Q: The target is a RusA-like resolvase from Klausavirus, and the sequence may cover only one domain of it: MMLHNPPLIIVAHVPMVDALNANKGGHWGSTSPKVKVLREQGGWLMREKHKGRNVYFERCHINVRVLFPNKDRNRDTMNYYPTSKAHVDGFIDAKLAANDHEGIVIGPHLWPTRELSGIPRIAKFIYTIHHLDSTYE
The starting binder is a nanobody of 118 residues: QVQLVESGGGLVQAGGSLRLSCAASGSISSISYMGWYRQAPGKQRDFLAVINSDGDTDYADSVKGRFTISRDNAKNTAYLQMNSLKVEDTAVYYCAAVPADSPSTLYWGQGTQVTVSS

Predicted structure:
């Protein structure tokens, strides 16, 4: 029987001052200093996972939960897609998968949660990366 | 694997100044985020200031204009300049850091006592 590969869990701490928000976009291009910092953070997060074993994915699906530092009713989790995208690009730079083609890396898909980060002014981005079998998807 | 050591705390009269330092050591090449927090007895740990690797900062409203965070990237050290100190600033001050090469972990120092007397 084929072995079931467990999902990979990645946690990133992001100060709210560095989080990219789609409603405040327009000035956050791929060359933005904040995009570069978040992408580099993603690369290091993935390198941490490689340090004990090879974690390369032929295909994957990425879910992300954003744990905000407080219960700000004006925040919409989906607006933080640009932050999560920068992280995922960094994961791919550090060999999560061959590239970010939609048939290889699906997501990130953001899910709201009531859970808070527990750290003032710092959010937690929690990624769950699932293996996808190339023969079925 | 990473240790944070705060220094510069002590006793000071109201209206005075102190400068806190937080030195990061261990198996790290650089720090992506450093911040300062404080906790008075019986209270929750409060945010004061954060600085990222590009020098961007954020401050709690209660300390804006009185406290300034800075960093020396070559020494992996953050500083908190505290001016116009008030008795209500009395607390244990904690440094927090996220290393660039192990960003899944938020490290905390053991704290340094600041006591402001009237």
């Amino acid at each position: 029987m084929m072995l079931h590969n467990p999902p990979l869990i990645i946690v990133a701490h992001v100060p709210m001052v560095d989080a990219l928000n789609a409603n405040k976009g327009g000035h956050w291009g791929s060359t933005s200093p904040k995009v570069k910092v978040l992408r580099e953070q993603g690369g290091w997060l993935m390198r941490e996972k490689h340090k004990g074993r090879n974690v390369y994915f032929e295909r994957c699906h990425i879910n992300v939960r954003v744990l905000f530092p407080n219960k700000d009713r004006n925040r919409d989790t989906m607006n933080y897609y640009p932050t999560s995208k920068a992280h995922v690009d960094g994961f791919i730079d550090a060999k999560l998968a061959a590239n970010d083609h939609e048939g290889i890396v699906i997501g990130p898909h953001l899910w709201p949660t009531r859970e808070l980060s527990g750290i003032p002014r710092i959010a937690k981005f929690i990624y769950t990366i699932h293996h996808l079998d190339s023969t079925y998807e | 694997q990473v240790q944070l050591v705060e220094s510069g705390g002590g006793l000071v009269q109201a209206g005075g100044s102190l400068r806190l330092s937080c030195a990061a050591s261990g198996s790290i090449s650089s720090i992506s985020y450093m911040g300062w927090y404080r906790q008075a007895p019986g209270k929750q740990r409060d945010f004061l200031a954060v600085i990222n690797s590009d020098g961007d900062t954020d401050y709690a409203d209660s300390v804006k204009g009185r406290f300034t965070i800075s960093r020396d990237n070559a020494k992996n050290t953050a500083y908190l300049q505290m001016n116009s100190l008030k008795v209500e600033d009395t607390a244990v001050y904690y440094c927090a850091a996220v290393p660039a090469d192990s960003p899944s972990t938020l490290y905390w120092g053991q704290g340094t006592q600041v006591t402001v007397s009237s």
Both chains are numbered sequentially. Where does the binder sit?

A: On the target, the site combines strand residues V11, A12, H13, P15 and I122, helix residues including V17, D18, V37, E40, Q41, W44 and L45, and the loop I119 to R121. On the binder, CDR3 supplies P103, which lies against Q41, W44 and L45; D101, which lies against W44; L106, against H13 and I119; and S104, which hydrogen-bonds to E48. In CDR1, Y33 touches P15 and hydrogen-bonds to D18. In CDR2, N52 also hydrogen-bonds to D18, D58 forms a salt bridge with R121, and D56 sits near D18 with the same negative charge. Framework residues Y37 and F47 meet P120 and R121. All of this, structures and binding effects alike, is computed rather than measured, and may be wrong.

Q: Start in CDR3. Indicate whether P103L raises, lowers, or preserves binding to the target.

A: It is predicted to lower it, by a wide margin. In the parent, P103 rests on target residues Q41, W44 and L45. With leucine there, the prediction no longer settles on a reliable placement, so no new contacts can be read. Leucine is also hydrophobic, so greasiness alone is probably not enough here; proline's compact, rigid shape may matter. The starting design stays the parent.

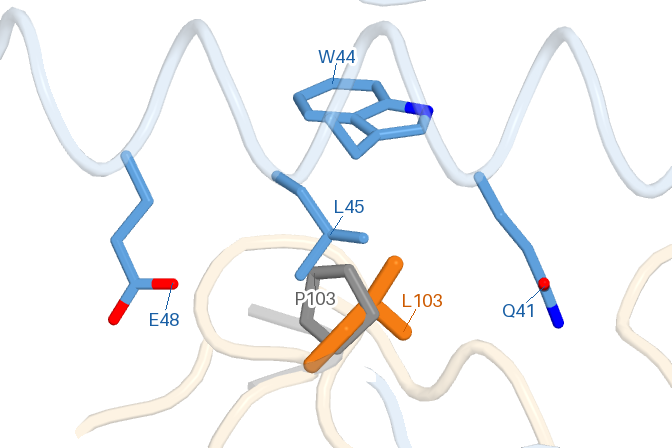
P103L beside target residues Q41, W44, L45 and E48, with the old side chain in gray, the new one in orange and the target in blue. Each close-up shows one of several predicted models, with close polar atoms joined by dashes; the text goes by what most predictions agree on, which may be fewer bonds.

Q: Consider S102R together with S104K, also in CDR3. Does the pair raise, lower, or preserve binding to the target?

A: The pair is predicted to lower it, plainly though not drastically. S104 hydrogen-bonds to the target's E48, and S102 only grazes that residue. Two positive side chains near a negative glutamate look attractive on charge, yet the modelled complex loses its dependable pose. One possible reason is that long side chains crowd a spot held by small serines. The substitutions came together, so neither can be blamed alone, and the parent is unchanged.

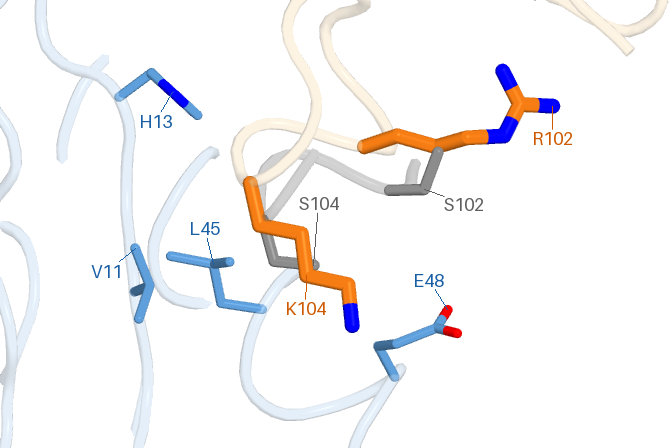
S102R and S104K near target residues V11, H13, L45 and E48.

Q: Estimate whether L106Y, near the end of CDR3, improves, impairs, or maintains binding.

A: It likely impairs binding, and the predicted drop is large. L106 sits against H13 and I119 of the target, and once tyrosine replaces it the interface can't be placed with confidence. Perhaps a bulky ring suits this contact less well than leucine's smaller, flexible side chain. The parent stays as it was.

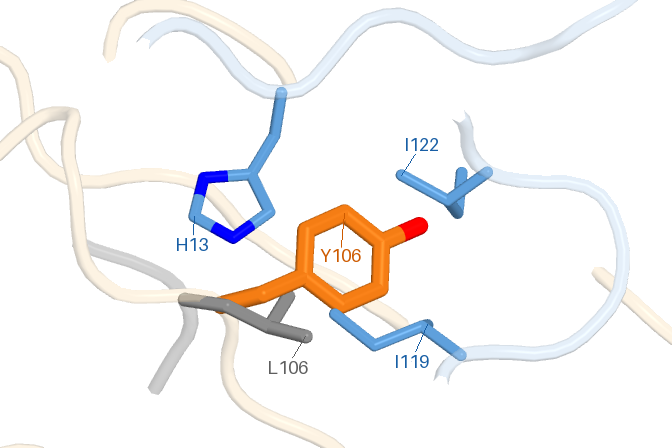
L106Y near target residues H13, I119 and I122.

Q: Is the D56R plus A100H variant, changed in CDR2 and CDR3, an improvement over the running best for binding the target?

A: Yes, a predicted improvement, and it becomes the parent. D56 had been close to the target's D18 with like charge; R56 forms a salt bridge with D18 instead. A100 had only brushed W44, whereas H100 both hydrogen-bonds to it and lies against it. The backbone of S104 also gains a hydrogen bond to E48, while N52 loses its packing on D18. Opposite charge at 56 and an aromatic, polar ring at 100 are both plausible contributors, but the pair doesn't show which one matters.

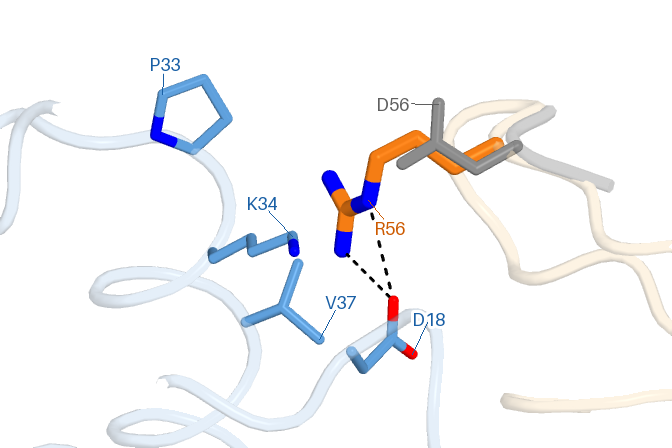
D56R near target residues D18, P33, K34 and V37.

Q: On that new parent, identify the impact of P103I on the binding strength of this binder.

A: Binding strength is predicted to decrease, by a large amount. P103 now lies against the target's W44 and L45, and isoleucine leaves no trustworthy pose to inspect. Like leucine, it is hydrophobic but lacks proline's ring, which again suggests that shape counts. The candidate carrying R56 and H100 remains the parent.

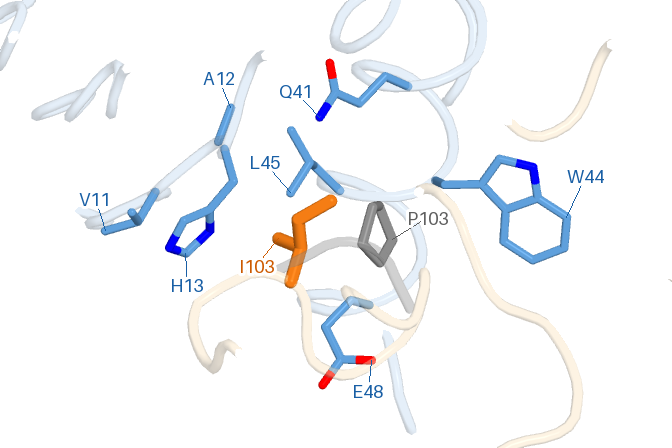
P103I near target residues V11, A12, H13, Q41, W44, L45 and E48.

Q: Indicate whether Y33D in CDR1 with S102T in CDR3 raises, lowers, or preserves binding to the target.

A: The pair is predicted to raise it, so this candidate becomes the parent. The contacts at the changed residues don't explain why. Y33 had touched P15 and hydrogen-bonded to D18; D33 keeps P15 but now sits near D18 with like charge. S102 had rested on E48, and T102 merely grazes it. Elsewhere, V50 gains contact with V17 and L106 with I122, so better hydrophobic packing may be part of the answer. Credit can't be divided between the two substitutions.

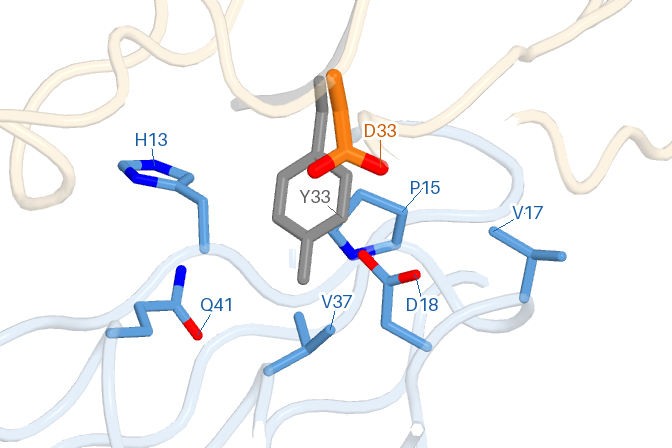
Y33D near target residues H13, P15, V17, D18, V37 and Q41.

Q: Consider P103L with L106F on this parent. Does the pair raise, lower, or preserve binding to the target?

A: It is predicted to lower it, and heavily. P103 now reaches Q41, W44, L45 and E48, while L106 covers H13, I119 and I122. Neither replacement yields a reliable set of contacts. Both are hydrophobic, so the likelier problem is shape or size, but this pair can't separate the two effects. The parent holds.

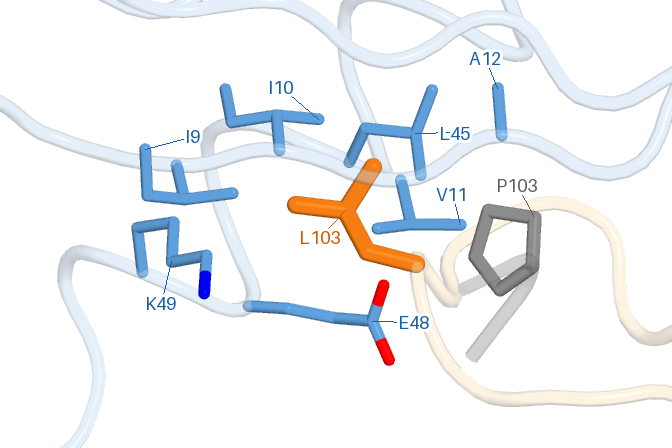
P103L laid onto the earlier design's pose, near target residues I9, I10, V11, A12, L45, E48 and K49.

Q: Estimate whether S104Y with L106F improves, impairs, or maintains binding.

A: It likely impairs binding, with a large predicted loss. The backbone of S104 hydrogen-bonds to the target's H13 and E48, and its side chain also bonds to E48. L106 still packs against H13, I119 and I122. After the double change the prediction offers no firm pose. Two bulky rings in place of smaller side chains may be too much for this area, though either one could be responsible. The parent is kept.

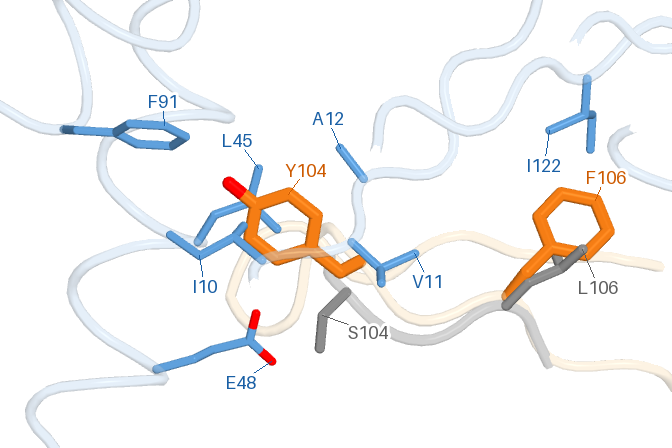
S104Y and L106F laid onto the earlier design's pose, near target residues I10, V11, A12, L45, E48, F91 and I122.

Q: Is the P103I variant, tried now on the current parent, an improvement over the running best for binding the target?

A: No, it's predicted to be a large step backward. P103 lies against Q41, W44, L45 and E48 here, and isoleucine again leaves the placement uncertain. Its side chain is hydrophobic, so the loss more likely reflects shape than polarity. The parent carries on unchanged.

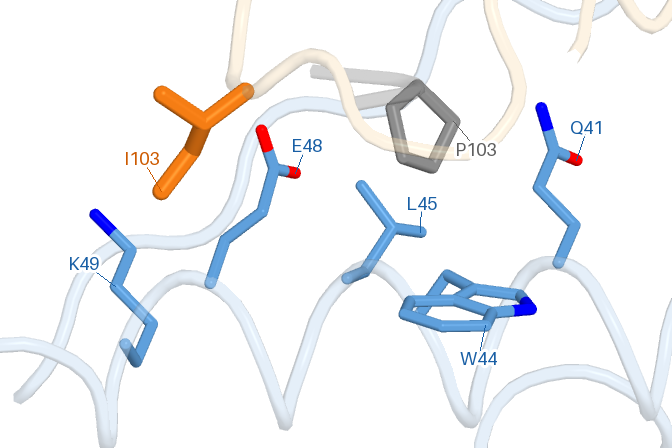
P103I laid onto the earlier design's pose, near target residues Q41, W44, L45, E48 and K49.

Q: Identify the impact of N52Y in CDR2 with P103W in CDR3 on the binding strength of this binder.

A: Binding strength is predicted to decrease sharply. N52 hydrogen-bonds to the target's D18, and P103 covers Q41, W44, L45 and E48; neither arrangement can be confirmed after the change. Both new side chains are much larger than the old ones, so crowding is a reasonable guess, with no way to apportion it. The parent remains.

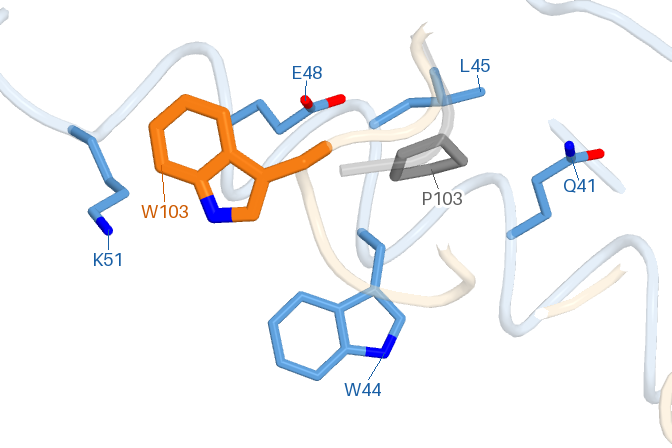
P103W laid onto the earlier design's pose, near target residues Q41, W44, L45, E48 and K51.

Q: Indicate whether S104N with L106H raises, lowers, or preserves binding to the target.

A: It is predicted to lower it, by a lot. S104 bonds to H13 and E48, and L106 packs on H13, I119 and I122. Asparagine can still hydrogen-bond, but histidine puts a polar ring where a greasy side chain had met two isoleucines, which may be costly. The pairing leaves that unproven, and no clear pose emerges. The parent stays.

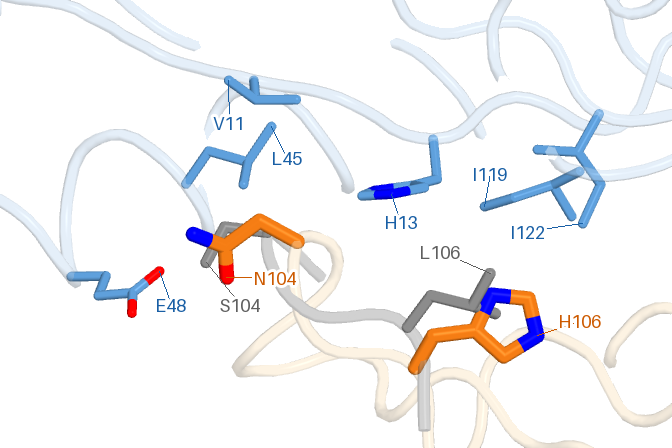
S104N and L106H near target residues V11, H13, L45, E48, I119 and I122.

Q: Consider H100R with P103F, both in CDR3. Does the pair raise, lower, or preserve binding to the target?

A: It is predicted to lower it, again by a large margin. H100 contacts and hydrogen-bonds to both E40 and W44, while P103 lies on Q41, W44, L45 and E48. Arginine's positive charge could suit E40, but any such benefit doesn't rescue the pair, whose modelled pose is unreliable. Phenylalanine's bulk in place of proline may contribute. The parent is retained.

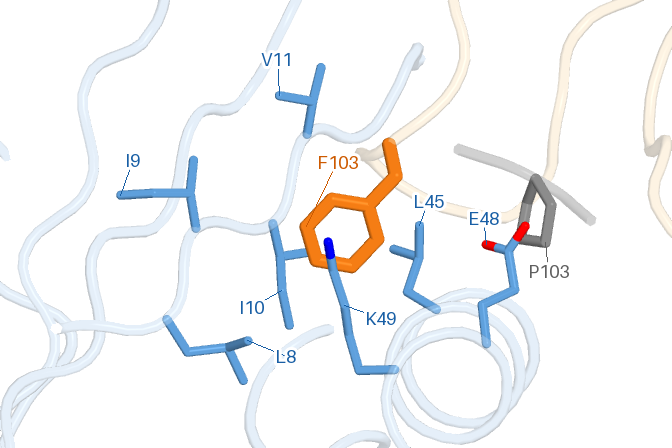
P103F laid onto the earlier design's pose, near target residues L8, I9, I10, V11, L45, E48 and K49.

Q: Estimate whether V50Y, in CDR2, improves, impairs, or maintains binding.

A: It likely impairs binding, and severely by prediction. V50 makes a small hydrophobic contact with the target's V17. Tyrosine is much larger and carries a hydroxyl, so size or polarity may be at fault; the interface can no longer be placed with confidence. This substitution was made alone, so the loss belongs to it. The parent doesn't change.

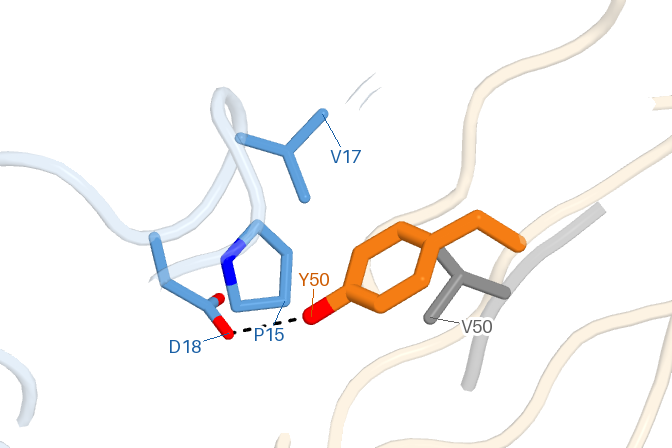
V50Y near target residues P15, V17 and D18.

Q: Is the T57R plus P103W variant an improvement over the running best for binding the target?

A: No, it's a large step backward by prediction. T57 in CDR2 has only a marginal contact with V17, whereas P103 is well engaged with Q41, W44, L45 and E48. Replacing compact proline with bulky tryptophan could plausibly do the greater harm, but the pair doesn't isolate it, and the new pose is too uncertain to help. The parent stands.

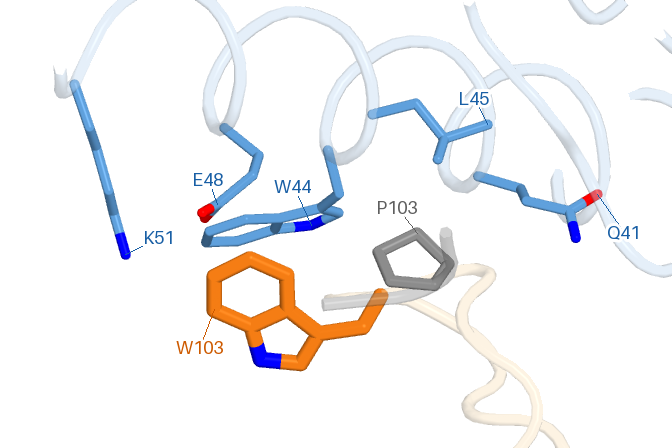
P103W near target residues Q41, W44, L45, E48 and K51.

Q: Identify the impact of R56D, which returns position 56 to aspartate, on the binding strength of this binder.

A: Binding strength is predicted to increase, and this candidate becomes the parent. In the previous parent, R56 no longer held its salt bridge to D18 and made only faint contact with V17, P33 and K34. D56 is just as lightly engaged, with V17 and K34, though a negative charge may sit more comfortably near that lysine. Other contacts shift: S32 hydrogen-bonds to Q41, V98 reaches P15 and H100 reaches V37, while D58 loses V17, and H100 and P103 lose W44. That mixed exchange doesn't clearly explain the gain.

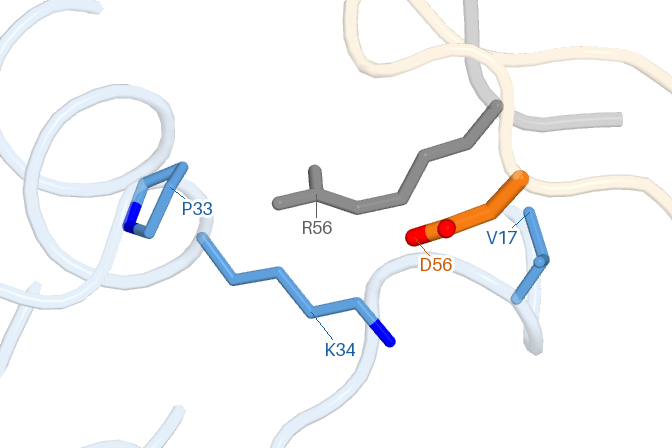
R56D near target residues V17, P33 and K34.

Q: Indicate whether N52R with V98H raises, lowers, or preserves binding to the target.

A: The pair is predicted to lower it, by a wide margin. N52 hydrogen-bonds to D18, and V98 in CDR3 packs against H13 and P15. Arginine has the opposite charge to D18, yet the pair loses its confident pose; swapping hydrophobic valine for a polar ring may hurt, but the two effects are entangled. The parent is unchanged.

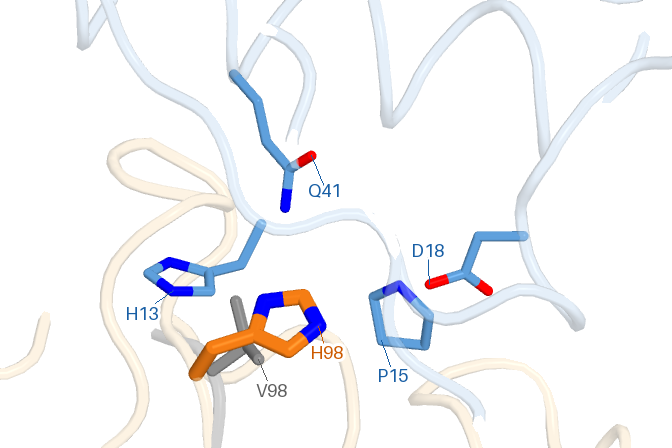
V98H laid onto the earlier design's pose, near target residues H13, P15, D18 and Q41.

Q: Which candidate finishes as the best, and how does it differ from the start?

A: The R56D candidate does, and it is predicted to bind far better than the starting design. Position 56 is back to its original aspartate, so the net changes are Y33D, A100H and S102T.
Final design: QVQLVESGGGLVQAGGSLRLSCAASGSISSISDMGWYRQAPGKQRDFLAVINSDGDTDYADSVKGRFTISRDNAKNTAYLQMNSLKVEDTAVYYCAAVPHDTPSTLYWGQGTQVTVSS

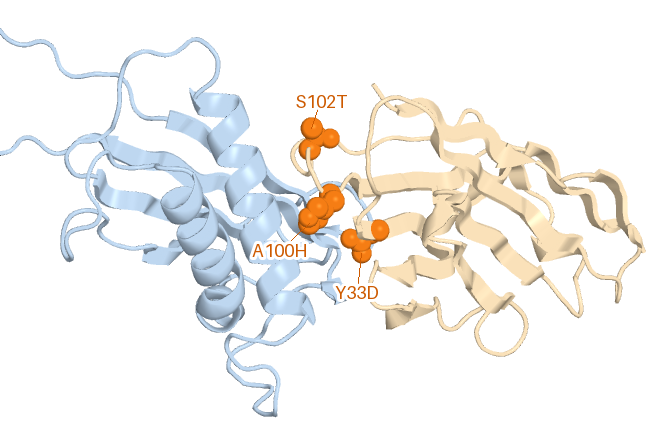
The whole final complex, with the target in pale blue, the binder in pale orange and the side chains that differ from the start as orange spheres.

Q: So what does this target want from a binder?

A: The predictions favor a compact CDR3 contact built around P103, against Q41 and L45. Leucine and isoleucine each fail there alone, and phenylalanine and tryptophan fail in pairs, so proline is best left in place. At 106, they favor leucine against H13, I119 and I122: tyrosine fails alone, while phenylalanine and histidine fail in company. At 50, a small hydrophobic side chain suits V17, and tyrosine doesn't.

Other lessons are softer. Serine at 104, asparagine at 52 and valine at 98 look worth keeping, but their replacements were tested only in pairs. Histidine at 100, aspartate at 33 and threonine at 102 arrived in successful pairs, so their separate value is unknown. Position 56 depends on context: arginine came in with a gain, and aspartate later did better. Y37 against P120, F47 and D58 against R121, and D101 against W44 complete the interface, though none was varied. Above all, the predictions advise against adding bulk at the tightly engaged positions, and against trusting an attractive charge to make up for a lost fit.